Recognition of a Bacillales 4-hydroxybenzoyl-CoA thioesterase by a nanobody

The target thioesterase: MVVEYSFRVKWGNTDAAGIVFYPNFYKWMDEATHEYFTAIAFPSSTLFVEQQVGTPLLEANCQFKSPLFFEDQVTVRSVVVELHQKVFKISHTFLRNEKLIAEGFEIRAWTSFKEKPKAYPIPDQVREKMMPKETLNR

The starting nanobody: EVQLVESGGGLVQPGGSLRLSCAASDYLDSNTVMGWYRQAPGKGREFVAAINYGGITNYADSVKGRFTISRDNSKNTVYLQMNSLRAEDTAVYYCAAFDLSGGFYSYWGQGTQVTVSS

Predicted starting complex, target first:
């Protein structure tokens, strides 16, 4: 499933050179992941309150292709590209007017916080929303 | 860094009530879930109740119908109303805040003692 998150670059996202300061891409990838979970019907705060489950970050990477400036309109396209037993990789593509600005990924674990944090298998209903099984037709 | 301060613990008879409060030192945004945990002597810390920014709540089965969690976002404070207290509720009660951003970092208070004894 592909999920889009759109925003406008704010003054506070830019540095003294007028260019977006790079940690903001990581902030936006995190926000895009929460939008992804909302879109698949598992809003992060509800998931945490009802099940004491979260998706802590294990790894993040971003490659910067073009600068962003104040008031740029940005769309982040997010899709789960790897789905393992307890861990998933979500890809984020940053676009401005269909131009590639940056691309990155996050690796996150399905983790219980009922006690000491511990990774658990991703439930089937969540897995199916992320990467539906293909049904072969004749 | 968020500092959490619990208050309202004490000694109470079985069937009695207490109200715990947890004040946060800094603003808690919509990515923060607040909760109460407890730890009895010689036991692990266990979940009691949680509430998100929008007011969605959940409770451990052992306290459902007796305990109520609430929050006042304007005061950065969360409450636990504990009714119909039992000896089994005797524990140190910890307030917790869970930041759902990035690494899911948690903040914990120092705890407040609740003792249910005749």

The site combines a helical stretch of the target, including Ser45, Phe48 and Val49, with loops at Gly54 to Leu57 and around Phe113. Target Asp30 and His34 add polar groups. Numbering is sequential along each chain and follows no antibody scheme.

Every structure and binding verdict here is a prediction from a modelled interface, not a measurement. Each mutant is made from, and compared with, the template: the best design so far. All mutations are in the nanobody.

1. Thr57Val+Phe98Asn+Phe104Leu. In CDR2, Thr57 grazes target Val49. In CDR3, Phe98 rests on target Phe48, and Phe104 on target Phe48, Gly54, Thr55, Pro56 and Phe113. Modelled in complex, the mutant is seemingly a much weaker binder. No reliable pose emerges; losing both rings may hollow out the interface, but no single mutation can be blamed.

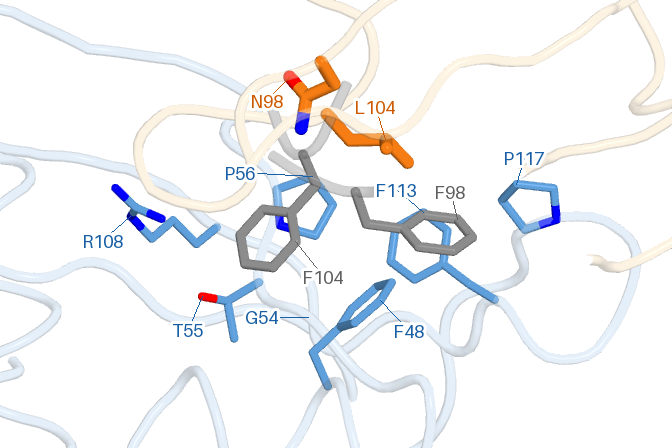
Phe104Leu and Phe98Asn near target Phe48, Pro56 and Phe113, with old side chains gray, new ones orange and target residues blue. These views use one predicted model apiece and draw its polar contacts as dashes; a bond that most other predictions lack is treated as absent in the text.

2. Asn52Met+Phe104Asn. Asn52 in CDR2 hydrogen-bonds to target Ser45 and touches target Val49, while Phe104 lies between the target's Phe48 and loops. The mutant is dropped, being predicted to bind far worse. Its placement is uncertain, perhaps because an amide suits the largely nonpolar surroundings of position 104 poorly.

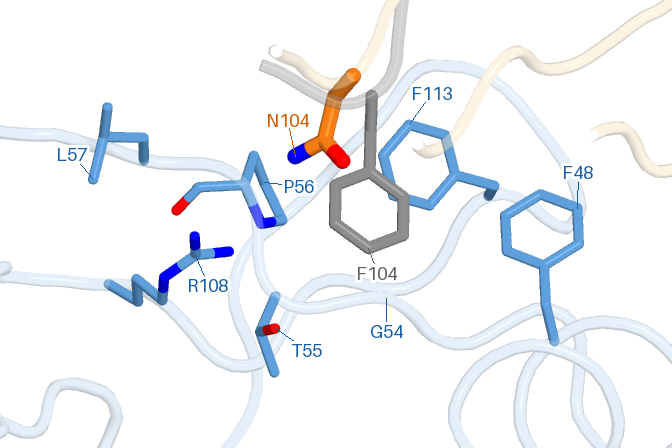
Phe104Asn, laid onto the template's pose, near target Phe48, Pro56 and Phe113.

3. Gly103Leu. This CDR3 glycine only brushes target Pro56 and Leu57. The mutation is expected to leave the nanobody far better able to bind, and it enters the template. Leucine now lies against target Leu57. It probably buries more nonpolar surface, and replacing a flexible glycine may also steady the loop.

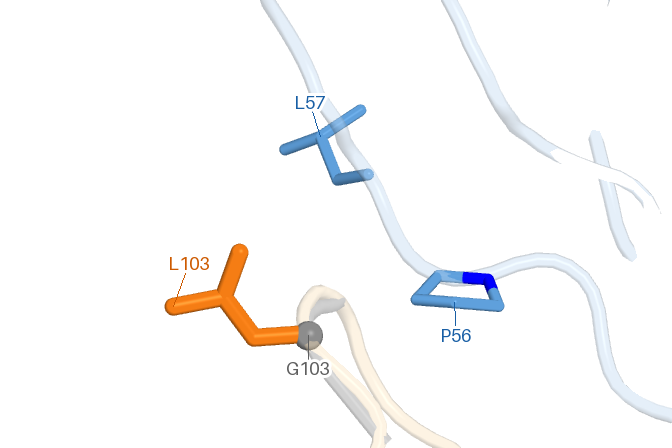
Gly103Leu beside target Pro56 and Leu57.

4. Val33Thr+Asn52Gly. Val33 in CDR1 meets target Phe48 and Val49, and Asn52 meets target Ser45 and Val49. As modelled, the mutant seems a much weaker binder. It finds no settled position. A hydroxyl beside nonpolar groups, a loosened CDR2, or both could be responsible.

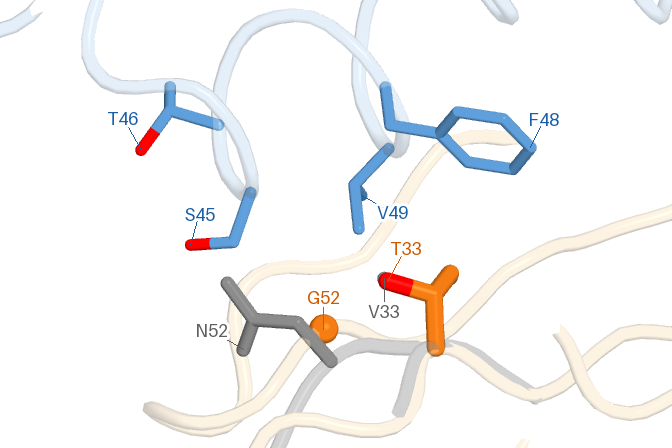
Val33Thr and Asn52Gly, laid onto the template's pose, near target Ser45, Phe48 and Val49.

5. Leu100Phe+Gly102Pro. In CDR3, Leu100 touches target Ser44, Ser45 and Phe48, and its backbone hydrogen-bonds to target His34. The Gly102 backbone bonds to target Asp30 and to the backbone of target Leu57. The mutant is discarded, with far worse predicted binding. It cannot be placed reliably. Proline lacks an amide hydrogen and may break the backbone pairing, while phenylalanine may be too bulky.

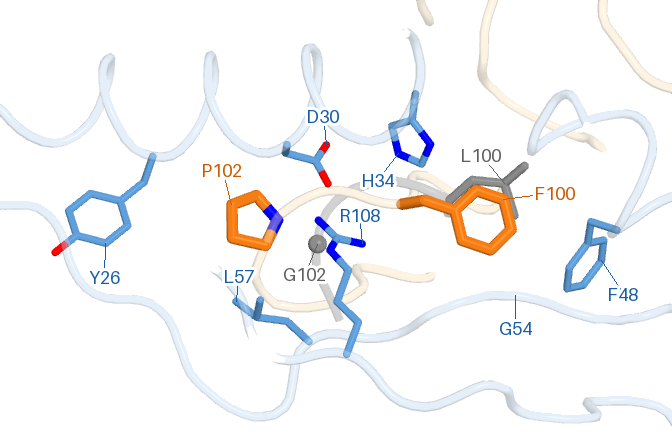
Leu100Phe and Gly102Pro near target Asp30, His34, Phe48 and Leu57.

6. Asn52Thr+Leu103Glu. Asn52 lies against target Ser45 and Val49, and Leu103 against target Leu57. The pair is predicted to leave the nanobody far less able to bind. Thr52 keeps the same partners, but Glu103 only skims target Pro56 and Leu57. A charge beside this nonpolar patch is the likelier cause, although it is not tested alone.

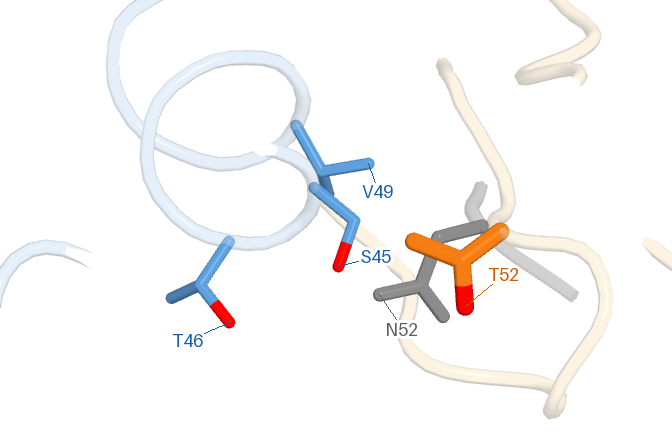
Asn52Thr beside target Ser45, Thr46 and Val49.

7. Asn31Tyr. Asn31 in CDR1 has no lasting contact with the target. The modelled mutant is seemingly no different as a binder, so the template stands. Tyrosine reaches target His34, but this added contact apparently contributes little.

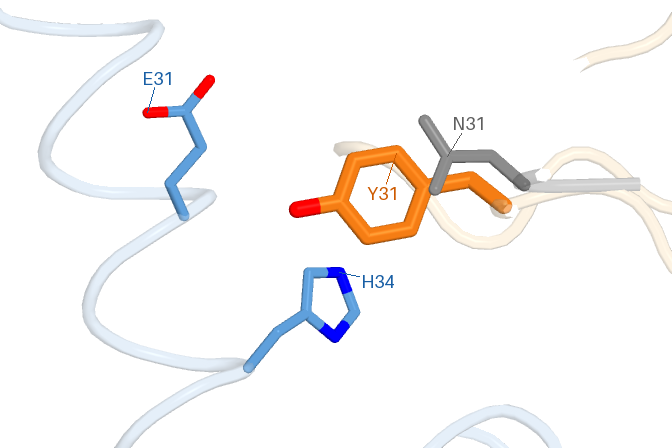
Asn31Tyr beside target Glu31 and His34.

8. Phe98Leu. In the template, Phe98 touches target Phe48 and Phe113. The mutant is dropped; it is computed to bind far worse. No dependable pose remains. Because the mutation stands alone and leucine is also hydrophobic, the ring's size or flat shape probably matters among these aromatic partners.

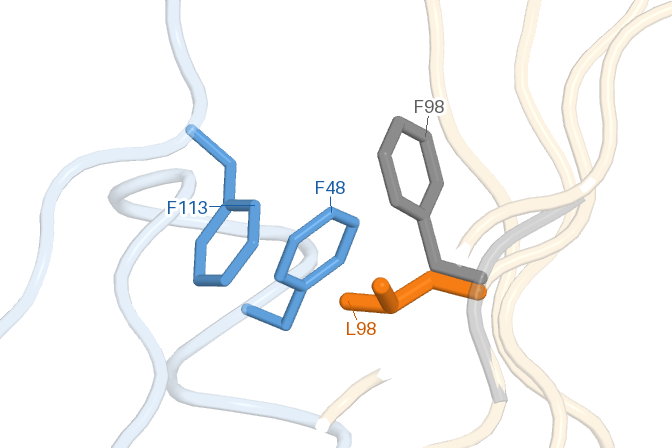
Phe98Leu beside target Phe48 and Phe113.

9. Asn52Leu+Phe98Glu. Asn52 contacts target Ser45 and Val49, and Phe98 contacts target Phe48 and Phe113. These mutations are expected to leave the nanobody much less able to bind. The complex is poorly defined. Removing the ring at 98 could suffice, as in mutant 8, and a carboxylate would be costly to bury.

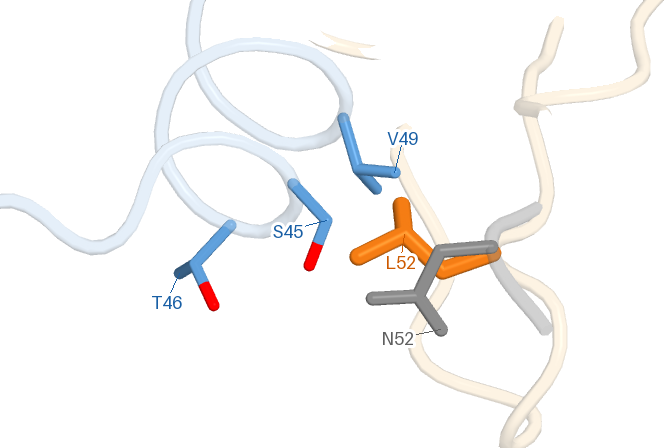
Asn52Leu, laid onto the template's pose, near target Ser45, Thr46 and Val49.

10. Ala50Thr+Asn58Trp. In CDR2, Ala50 scarcely reaches target Val49, while Asn58 rests on target Val49 and Glu50 and hydrogen-bonds to their backbone. Modelled with the target, the mutant appears a far weaker binder. It adopts no convincing pose. Tryptophan may crowd the target's helix, or threonine may be too polar for position 50.

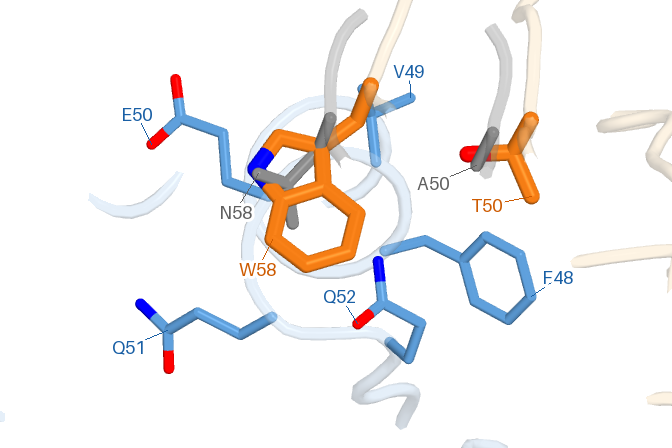
Asn58Trp and Ala50Thr near target Phe48, Val49, Glu50 and Gln52.

11. Ala50Leu+Asn52Ser+Tyr105Thr. Ala50 grazes target Val49, Asn52 sits against target Ser45 and Val49, and Tyr105 in CDR3 has no persistent target partner. The mutant is kept as the template, being predicted to bind better. Leu50 reaches target Phe48, Val49 and Gln52, whereas Ser52 only brushes target Val49 and Thr105 remains unengaged. Fuller packing at 50 is a plausible reason, but the gain belongs to the whole set.

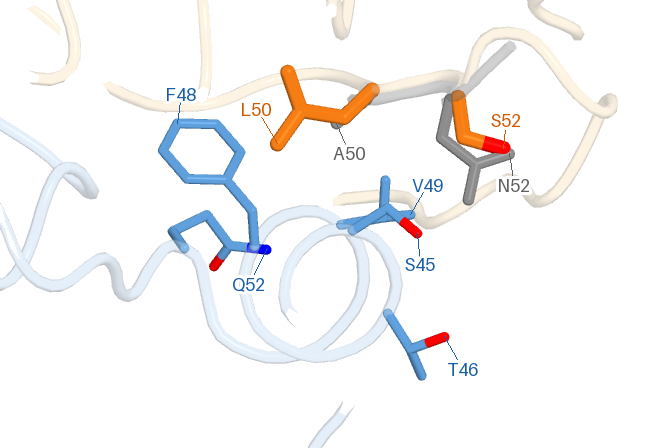
Ala50Leu and Asn52Ser near target Ser45, Phe48, Val49 and Gln52.

12. Asn58Gly+Phe104Leu. Asn58 bonds to the backbone of target Val49 and Glu50, and Phe104 touches target Phe48, Gly54 to Pro56, and Phe113. The pair is expected to leave the nanobody better able to bind, and both join the template. Gly58 hardly meets target Val49, while Leu104 keeps the ring's partners except target Thr55. Framework Phe47 gains packing and backbone hydrogen bonding with target Lys114, although binder Leu50 loses target Gln52 and binder Glu46 nears the like-charged target Glu115. The nanobody may have settled closer to that loop. Phe104Leu also occurs in mutant 1, which suggests that its companions or context caused the loss there.

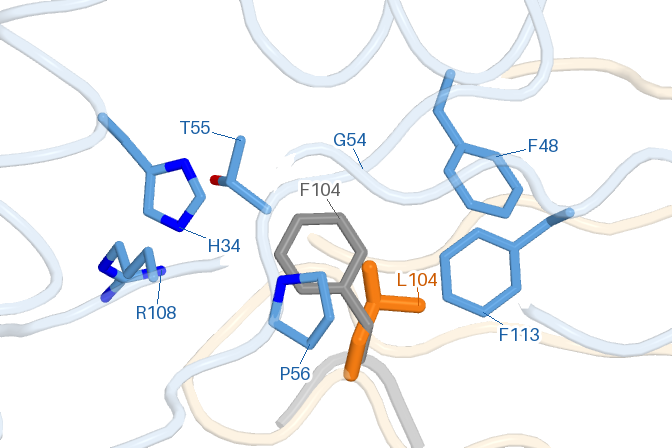
Phe104Leu among target Phe48, Gly54, Pro56 and Phe113.

13. Leu104Asp. Leu104 nestles against target Phe48, Gly54, Pro56 and Phe113. In the model, the mutant is seemingly a much weaker binder. Aspartate holds no steady contact, binder Phe98 loses target Phe113, and binder Gly102 loses its backbone bond to target Leu57. Binder Glu46 also parts from target Glu115. A charge at this nonpolar spot probably unsettles the neighbouring CDR3 contacts.

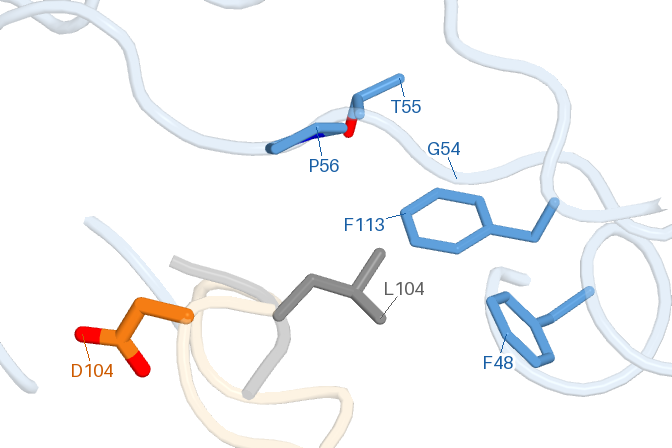
Leu104Asp near target Phe48, Gly54, Pro56 and Phe113.

14. Gly58Val+Leu100Met. Gly58 skims target Val49, and Leu100 lies on target Ser44, Ser45 and Phe48, with its backbone bonded to target His34. The mutant is set aside, as predicted binding is far worse. Its pose is unresolved. Branched valine may not fit where glycine does, or flexible methionine may pack less snugly than leucine.

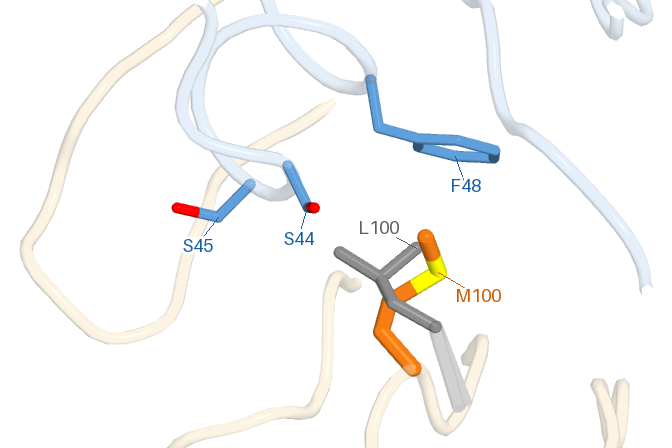
Leu100Met, laid onto the template's pose, near target Ser44, Ser45 and Phe48.

15. Ser52Leu+Thr57Tyr+Gly102Val. Ser52 lightly touches target Ser45 and Val49, and Thr57 target Val49 and Glu50. Gly102 bonds through its backbone to target Asp30 and Leu57. The set is predicted to leave the nanobody far less able to bind. No trustworthy complex results. As in mutant 5, a side chain at 102 may obstruct the backbone's approach, though the added CDR2 bulk could also interfere.

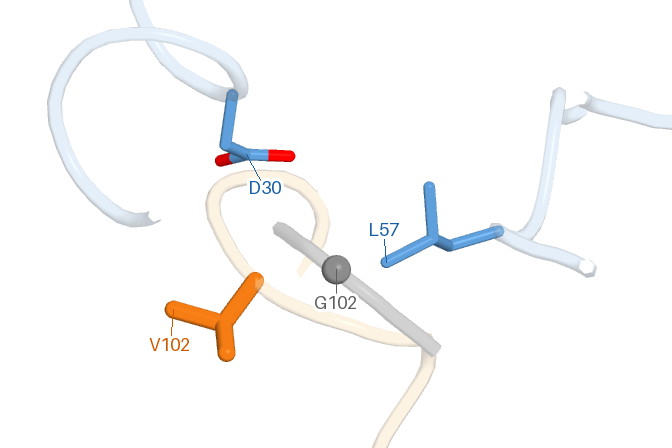
Gly102Val, laid onto the template's pose, near target Asp30 and Leu57.

16. Ser52Asn+Leu103Ser. Ser52 grazes target Ser45 and Val49, while Leu103 rests on target Leu57. Modelled in complex, the mutant seems about equal as a binder, and the template is retained. Asn52 hydrogen-bonds to target Ser45, which binder Val33 now touches too, but Ser103 only brushes target Pro56 and Leu57. Gains at the helix may offset lost packing at the loop.

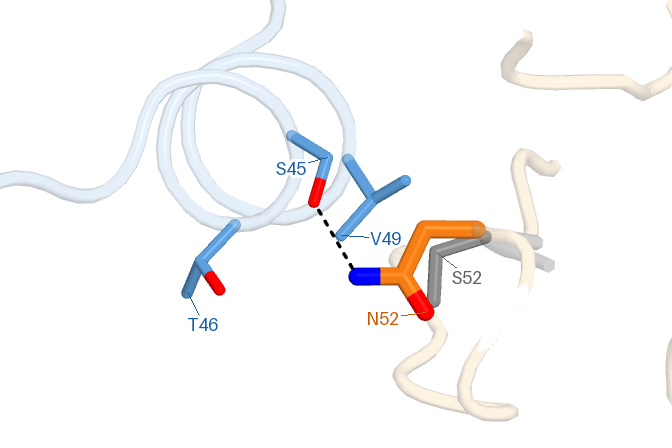
Ser52Asn beside target Ser45, Thr46 and Val49.

17. Leu103Phe. Leu103 sits against target Leu57. The mutant brings no clear gain or loss in predicted binding and is not carried forward. Phenylalanine meets the same partner, so its extra bulk apparently adds nothing useful.

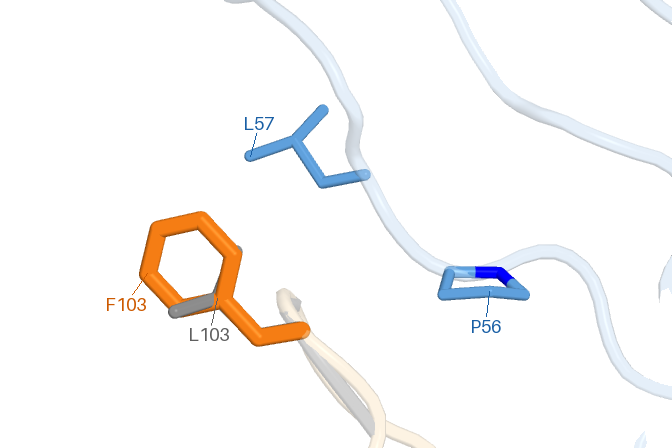
Leu103Phe beside target Pro56 and Leu57.

The best design is mutant 12, which carries Ala50Leu+Asn52Ser+Asn58Gly+Gly103Leu+Phe104Leu+Tyr105Thr. Its interface is confidently modelled, and it is predicted to bind far better than the starting nanobody.

Its sequence: EVQLVESGGGLVQPGGSLRLSCAASDYLDSNTVMGWYRQAPGKGREFVALISYGGITGYADSVKGRFTISRDNSKNTVYLQMNSLRAEDTAVYYCAAFDLSGLLTSYWGQGTQVTVSS

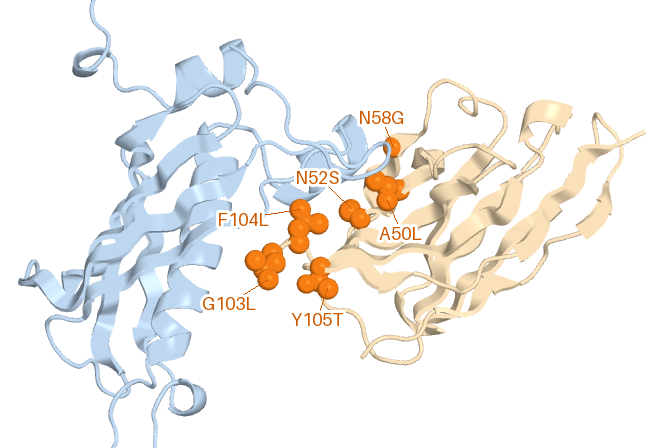
The final complex, with the target pale blue, the nanobody pale orange and side chains that differ from the start as orange spheres.

The predictions favor a binder that surrounds target Phe48 with nonpolar side chains, here Val33, Leu50, Phe98, Leu100 and Leu104. Position 98 appears to need its aromatic ring, whereas 104 accepts leucine, at least alongside Gly58. Leucine or phenylalanine at 103 covers target Leu57. The hydrogen bonds all involve backbone: binder Leu100 with target His34, binder Gly102 with target Asp30 and Leu57, and framework Tyr37 and Phe47 with target Phe113 and Lys114, respectively. Serine and asparagine both appear workable at binder position 52.

The predictions most directly disfavor trading Phe98 for leucine or placing aspartate at 104. Evidence from combined mutations also cautions against glutamate at 103, replacing Gly102 or Leu100, and bulky or branched residues at 58.